Interface edits in a nanobody designed against a WG repeat-containing protein

The starting design is a 124-residue nanobody, modelled with all three CDR loops against a WG repeat-containing protein from Campylobacterales (the target sequence may be one domain of it). All structures and binding effects described here are predicted by computer, not measured in a laboratory. Numbering runs sequentially along each chain and follows no antibody scheme.

Target: MARVELNRRWGFIDRSGKFVIEPKFDDAWNFNEGLAGVKLNGKYGFIDKNGEFVIKPNFDDAWYFREGLASVGLNGKIGLIDKSGKFVIKPKFDDAWNFNEGLAGVKLNGKYGFIDKSGKIVIEPIFDDIDY

Starting design: QVQLVESGGGLVQAGGSLTLSCVASGRTSDIYAIGWFRQAPGKEREFVAAISRRFGSTNYADSVKGRFTISRDDAKNTVYLQMNSLKPEETAVYYCAASEELGVRRRPRYYDYWGQGTQVTVSS

Folding the sequences together gives this model.
């Protein structure tokens, strides 16, 4: 499926160019790991390939699912959710990176640290910069 | 494929201001962050500032904090760098760069796409 914009609304088409999901979203990401982030009425949620919300619109912003987790924004902070929409980390970080070898860099109050995939802080955010 | 086109460079006197623009086109849906790097003759590319296309996360080099402001206009697929109180040492080619990786990163190796650059010359 490819996402497409028609009349400033996003939908999704199949390989023959027919809409599988009619244009209705204010914004949309491509599908990744079976889910696509979409914006409806100013909030982001996630839909399945049938266009049904798995995670209802509730976030100010959202990124892709990767390795079963997605970054979401609420009130200017970043949290992490699983594919059911359950918070692994409630929104608190200023920035968050991709996981590499089970750890992700995070930024909190201008400092960097690391979390694991369960959301546990492995290295407290105290560093001015990290190259990971 | 993503293309990045910088504009807004030029000659300015020390203490002056410039606004750089970076227009992104192509397959921009996968771009997480857009940033600015600069390179003076004979030097390595140096991080200046970057902003996420989501969440509003920003990062600034220490040397520009308080003087430079990065911002975005999503309707125009454009990132702006407002540069105030410019110093002669900030004369360089300024490059727009885009990353598909999560995080607003400072190192060039995390940026997958690069513009051609725009010259900024700050005269004393």
């Amino acid at each position: 499926m490819a996402r497409v914009e028609l009349n400033r609304r996003w939908g999704f088409i199949d390989r023959s160019g027919k809409f599988v999901i009619e244009p209705k979203f204010d914004d949309a990401w491509n599908f990744n790991e079976g889910l696509a982030g979409v914006k409806l009425n100013g909030k982001y949620g996630f839909i399945d390939k049938n266009g049904e919300f798995v995670i209802k619109p509730n976030f100010d912003d959202a990124w892709y699912f990767r390795e079963g987790l997605a970054s979401v924004g609420l009130n200017g902070k970043i949290g992490l959710i699983d594919k059911s929409g359950k918070f692994v980390i409630k929104p608190k970080f200023d920035d968050a990176w991709n996981f590499n070898e089970g750890l992700a860099g995070v930024k909190l109050n201008g400092k960097y640290g690391f979390i694991d995939k369960s959301g546990k802080i492995v290295i407290e955010p105290i560093f001015d910069d990290i190259d990971y | 494929q993503v293309q990045l086109v910088e504009s807004g460079g030029g000659l300015v006197q020390a203490g002056g201001s410039l606004t750089l623009s970076c227009v992104a086109s192509g397959r921009t849906s996968d771009i997480y962050a857009i940033g600015w790097f600069r390179q003076a003759p004979g030097k390595e590319r140096e991080f200046v500032a970057a902003i996420s296309r989501r969440f509003g996360s920003t990062n600034y080099a220490d040397s520009v904090k308080g003087r430079f402001t990065i911002s975005r206009d999503d309707a125009k697929n454009t990132v702006y760098l407002q540069m105030n109180s410019l110093k002669p040492e900030e004369t360089a080619v300024y490059y727009c760069a885009a990353s598909e990786e999560l995080g607003v990163r400072r190192r060039p190796r995390y940026y997958d796409y690069w513009g051609q650059g725009t010259q900024v010359t700050v005269s004393s």

The target presents a face rich in aspartates and tryptophans. In the binder's CDR1, S29 hydrogen-bonds to target N30 and Y32 rests against target W63. In CDR2, R54 forms salt bridges with target D27 and D61, while F55 lies on the target strands around A62, V72 and I78. In CDR3, L102 sits against target W63, W97 and N98, and R107 and R109 pair with target D129 and D131, respectively.

The first design, S29D/V104D/R105F, seems in the model to hurt binding greatly, so the starting design stays. The edits replace the binder's hydrogen-bond partner for target N30, a valine against target D95 and an arginine against target W97. No reliable placement emerges for the new residues. An aspartate beside D95 may be repelled, but the edits cannot be judged separately.

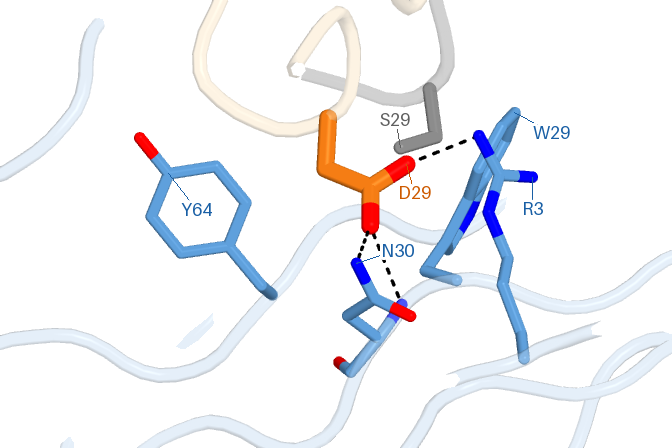
Close-up of S29D, with the old side chain in gray, the new one in orange and target R3, W29, N30 and Y64 in blue. These views use one predicted model apiece and draw its polar contacts as dashes; a bond that most other predictions lack is treated as absent in the text.

Predicted affinity for the target after R54S is reduced, and the edit is dropped. The binder's arginine bridges target D27 and D61, hydrogen-bonds to Y44 and lies along W29 and W63. The variant's binding geometry is uncertain, but serine probably lacks both the reach and the charge for this site.

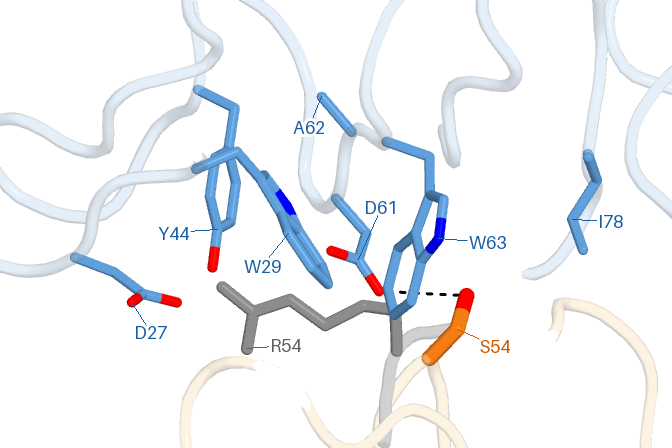
Close-up of R54S with target D27, W29, Y44, D61 and W63.

Given R54K, the binder is expected to bind about as well as before, and arginine is retained. Lysine preserves the salt bridges to target D27 and D61, the hydrogen bond to Y44 and the contact with W29 and W63. Taken with the serine result, this suggests that the site needs a long, positively charged side chain.

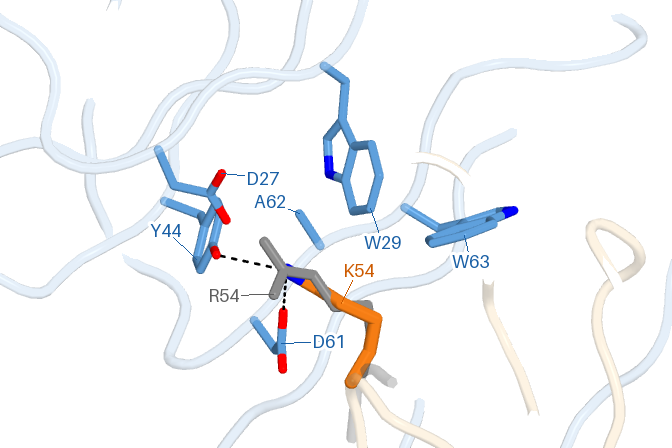
Close-up of R54K with target D27, W29, Y44, D61 and W63.

In the L102Q variant, the binder's modelled hold on the target is weaker, so leucine stays. It nestles against target W63, W97 and N98, whereas the glutamine variant cannot be positioned with confidence. A polar amide is plausibly a poorer partner for the tryptophan rings.

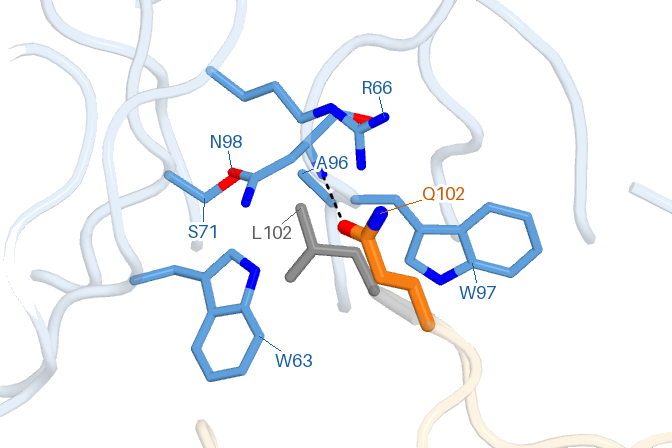
Close-up of L102Q with target W63, W97 and N98.

The computed effect of R106N on binding is favorable, and this becomes the best design so far. The binder's arginine only grazes target D129, while asparagine hydrogen-bonds to it. A short, well-placed donor appears to be worth more here than a loosely held positive charge.

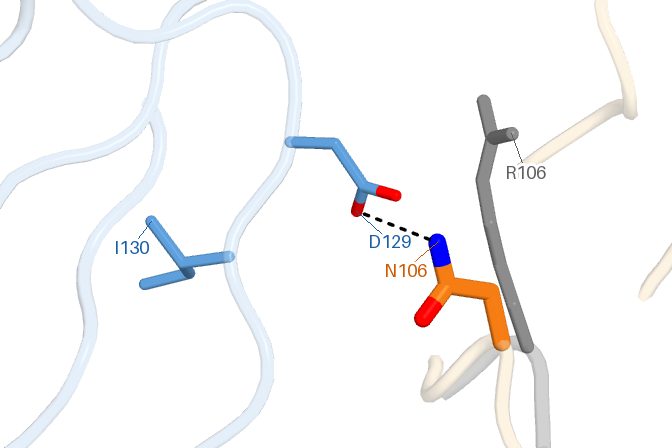
Close-up of R106N with target D129 and I130.

Following S57G/N59F, the target is predicted to be bound far worse than by the best design so far, and both edits are discarded. Binder S57 hydrogen-bonds to the backbone of target D94, and binder N59 to target Y112. Neither new side chain can make such a bond, and glycine may loosen CDR2, but without a dependable model of the complex the cause remains open.

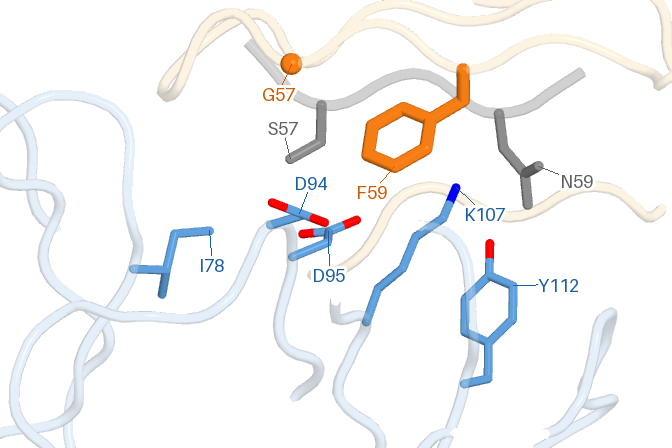
Close-up of S57G/N59F with target D94, D95, K107 and Y112.

S29H/E101L seems to help predicted binding, and both edits are carried forward. In the preceding best design, binder S29 only brushes target R3 and W63, whereas histidine rests against R3 and hydrogen-bonds to it. Binder position 101 stays at the fringe of target N98, but leucine removes a negative charge near an acidic surface. The backbone of binder L102 also gains a hydrogen bond to N98. Either edit could account for the improvement.

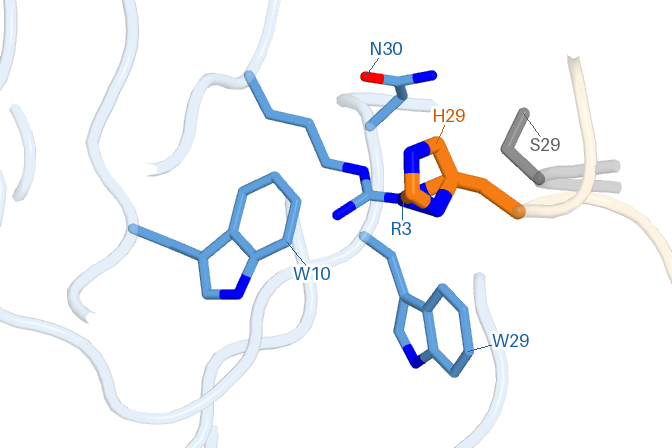
Close-up of S29H with target R3, W10, W29 and N30.

Modelled affinity after R27E/D30E/S57A is improved, making this the best design so far. Binder position 27 has no lasting target contact before or after, and position 30 remains peripheral. Binder A57 stays against target D95 but gives up the serine's bond to the D94 backbone, which therefore seems dispensable. Elsewhere, binder H29 switches its hydrogen bond from target R3 to D27, and binder Y32 and the T58 backbone gain bonds to target D95 and K107, respectively. These shifts may explain the gain, though no single edit can be credited.

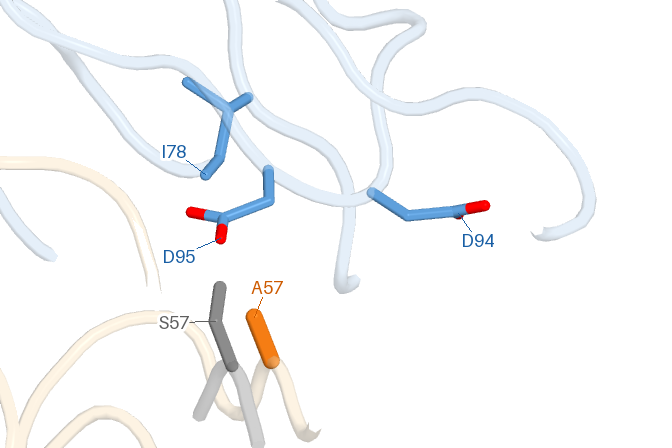
Close-up of S57A with target I78, D94 and D95.

With I31F/R107K, the binder is expected to bind worse, and the pair is dropped. Phenylalanine at binder position 31 skims target W63, just as isoleucine does. Lysine at 107 keeps the salt bridge to target D129 but loses the one to D131 and the hydrogen bond to the I130 backbone. Binder H29 also loses its bond to target D27. Arginine's broad guanidinium group may span the acidic loop better, although the edits are not separated.

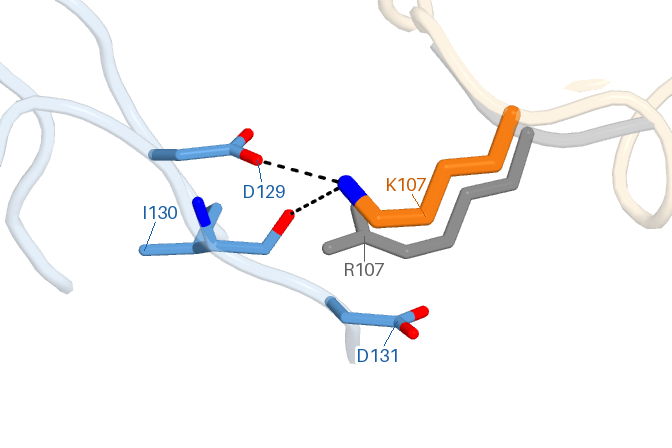
Close-up of R107K with target D129, I130 and D131.

In the I31T/V104I variant, the computed hold on the target is essentially unchanged, and neither edit is adopted. Binder position 31 remains marginal to target W63. Position 104 hydrogen-bonds to target D95 through its backbone, which isoleucine supplies as well as valine. Gains and losses elsewhere appear to balance.

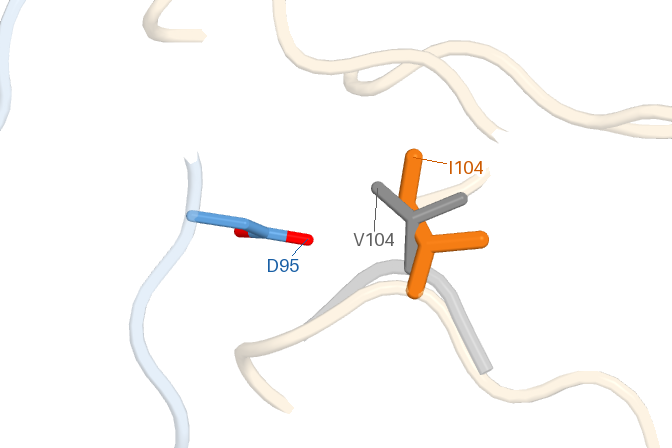
Close-up of V104I with target D95.

The predicted effect of I31T/G56T is roughly neutral, leaving the best design so far in place. Binder T31 again only skims target W63. Binder T56 hydrogen-bonds to the backbone of target G76, where glycine has no persistent contact, yet the added bond brings no evident benefit.

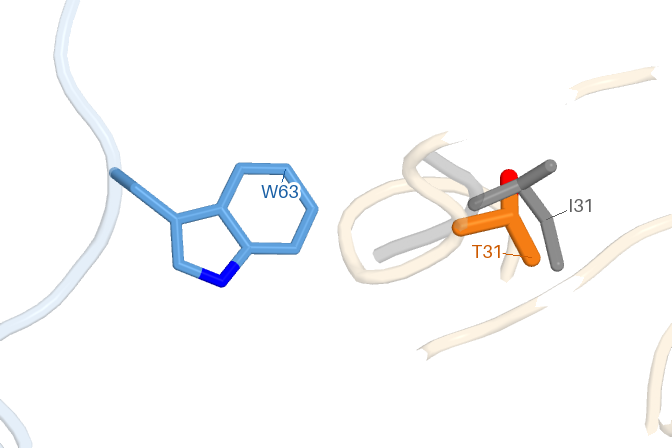
Close-up of I31T with target W63.

Following T58D/L101A/L102Y, the target is expected to be bound far worse, and the edits are rejected. Binder position 58 keeps its backbone bond to target K107, and position 101 stays peripheral. Tyrosine at 102 retains the leucine's partners, extends to target R66 and L80, and hydrogen-bonds to the backbone of Y64 and L69. However, binder H29, R107 and Y110 lose contacts with target D27, I130 and W97, respectively. The larger ring may displace the binder, or the new aspartate may be unwelcome on an acidic target, but neither explanation is isolated.

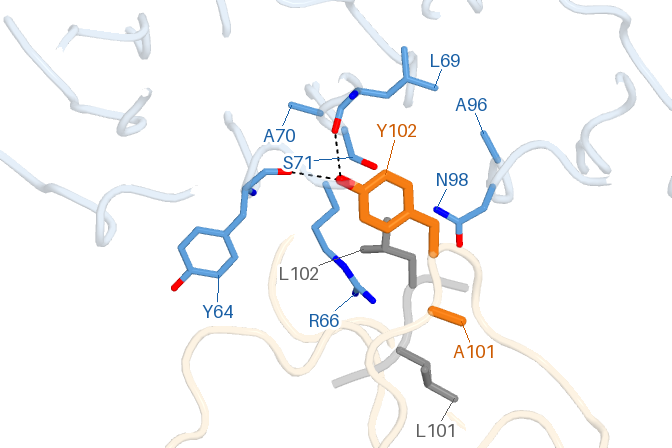
Close-up of L101A/L102Y with target Y64, R66, L69 and N98.

R54Q/N59L/R107M seems in the model to hurt binding severely and is not kept. Binder Q54 still lies against target W29 and W63 and hydrogen-bonds to Y44 and D61, but the salt bridges are gone. Binder L59 loses the bond to target Y112. Binder M107 touches target D131 without the arginine's salt bridges or its bond to I130. Stripping positive charge from both acidic patches is a likely cause, and it agrees with the earlier results at position 54.

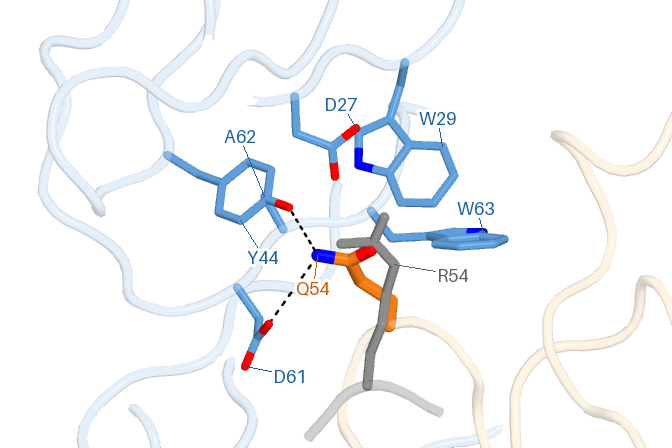
Close-up of R54Q with target D27, W29, Y44, D61 and W63.

Computed affinity after Y32F/R109F/Y110F is greatly reduced, so the best design so far stands. Binder Y32 hydrogen-bonds to target D95, R109 forms a salt bridge with target D131, and Y110 hydrogen-bonds to D131 and the Y132 backbone. The variant has no trustworthy placement. Phenylalanine offers neither hydroxyl nor charge, so the combined loss of polar groups probably matters.

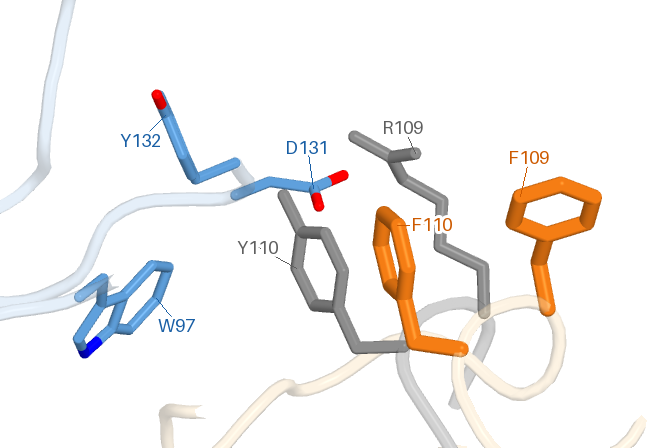
Close-up of R109F/Y110F with target W97, D131 and Y132.

Given L101D/N106R, the binder is predicted to bind worse, and both edits are dropped. Restoring arginine at binder position 106 reduces the hydrogen bond with target D129 to a glancing contact, mirroring the gain from R106N. Aspartate at 101 stays marginal to target N98, while binder L102 and R105 lose their hydrogen bonds to that residue. The renewed negative charge may contribute as well.

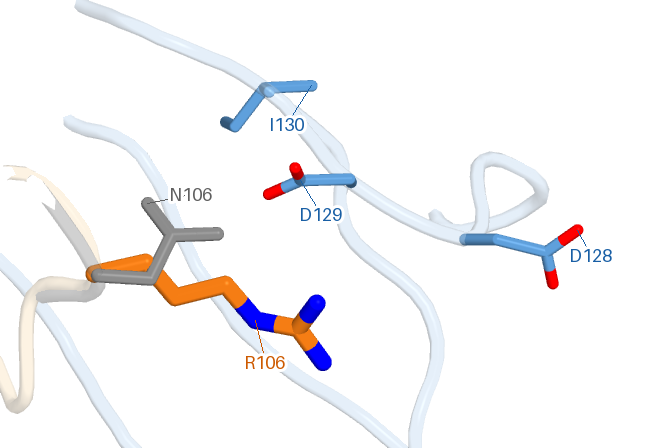
Close-up of N106R with target D128, D129 and I130.

In the I31T variant, the modelled hold is about the same, and isoleucine stays. Both side chains sit at the margin of target W63, so binder position 31 appears to contribute little. This also suggests that V104I and G56T, each tried alongside I31T, are individually close to neutral.

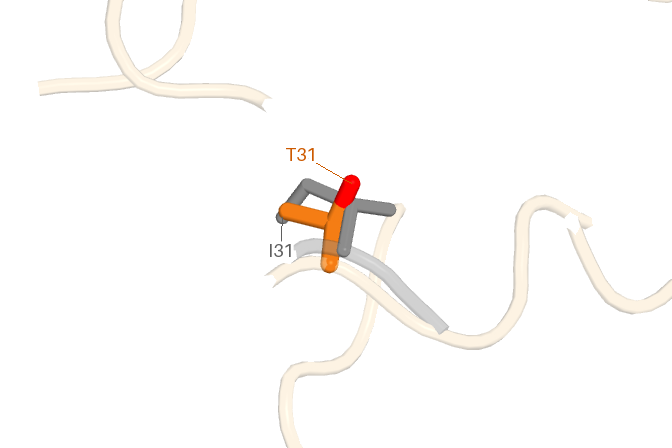
Close-up of I31T, with no target residue near enough to be drawn.

The expected effect of Y32W/F55H/V104L is strongly detrimental, and the edits are discarded. Binder W32 remains against target W63 and reaches S71 but loses the bond to D95. Binder H55 gains hydrogen bonds to target D61 and S71 while giving up the phenylalanine's close fit with A62, S71 and G73. Binder L104 keeps the backbone bond to target D95. The new polar bonds may not repay the lost nonpolar contact, though any of the edits could contribute.

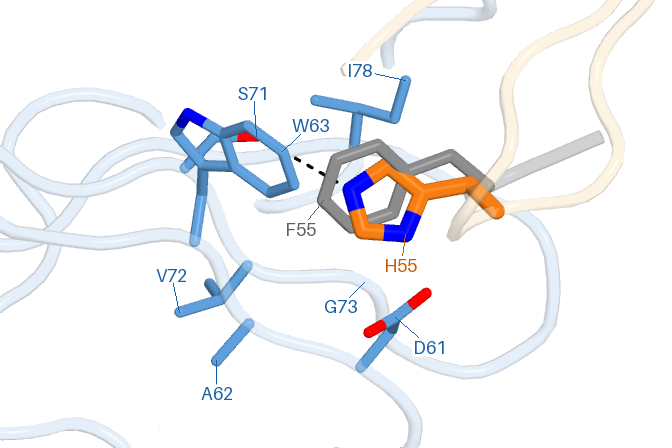
Close-up of F55H with target D61, A62, S71, V72, G73 and I78.

Following Y32H/F55I/G103I, the target is predicted to be bound far worse, and these edits are also left out. They replace the binder's tyrosine against target W63 and D95, its flat ring over the strands, and a glycine that bonds backbone to backbone with target A96. The new contacts cannot be assigned with confidence. Isoleucine may fit poorly in place of the ring or crowd the close backbone approach.

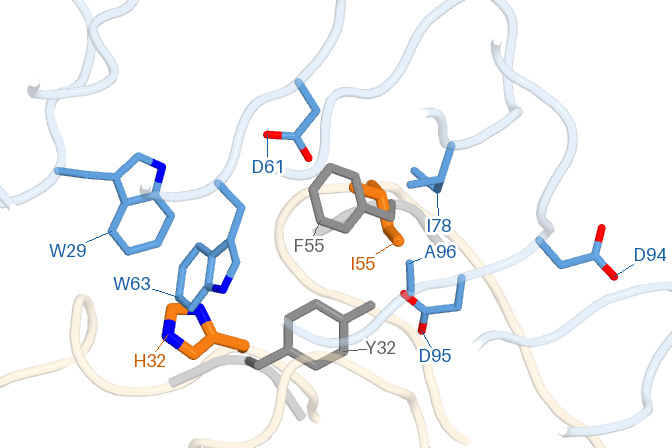
Close-up of Y32H/F55I with target W63, I78, D95 and A96.

The best design overall carries R27E/S29H/D30E/S57A/E101L/R106N. It is predicted to bind far better than the starting design, and its interface is modelled with confidence.

Final design: QVQLVESGGGLVQAGGSLTLSCVASGETHEIYAIGWFRQAPGKEREFVAAISRRFGATNYADSVKGRFTISRDDAKNTVYLQMNSLKPEETAVYYCAASELLGVRNRPRYYDYWGQGTQVTVSS

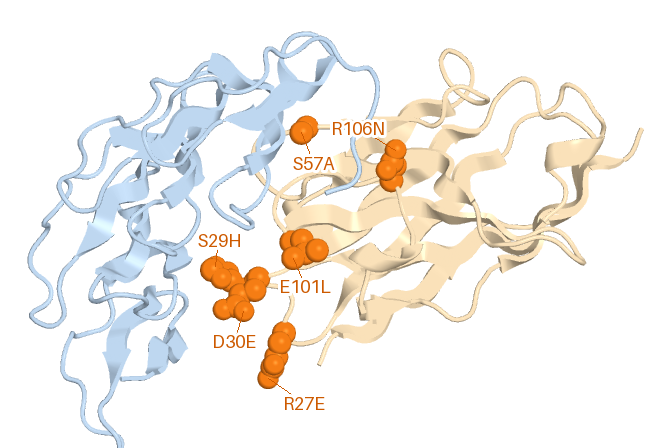
The whole final complex, with the target in pale blue, the binder in pale orange and the side chains that differ from the start as orange spheres.

For this target, the predictions favor a binder that meets the aspartates with positive charges or hydrogen-bond donors and covers the nonpolar patches with well-fitted side chains. Single edits give the clearest evidence. Binder position 54 needs arginine or lysine for target D27 and D61, position 102 prefers leucine to glutamine against target W63 and W97, and position 106 prefers asparagine to arginine beside target D129.

Combined edits give less certain support for keeping binder R107, R109 and Y110 at the target's D129–Y132 loop, F55 over the strands, Y32 by target W63 and D95, N59 by target Y112, and G103 against target A96. They also favor histidine at binder position 29 and a neutral residue at 101, while positions 31, 56 and 104 tolerate the modest changes tried. The predictions argue against removing the charges that pair with target aspartates, adding acidic residues to CDR3, or trading a snug nonpolar fit for extra hydrogen bonds.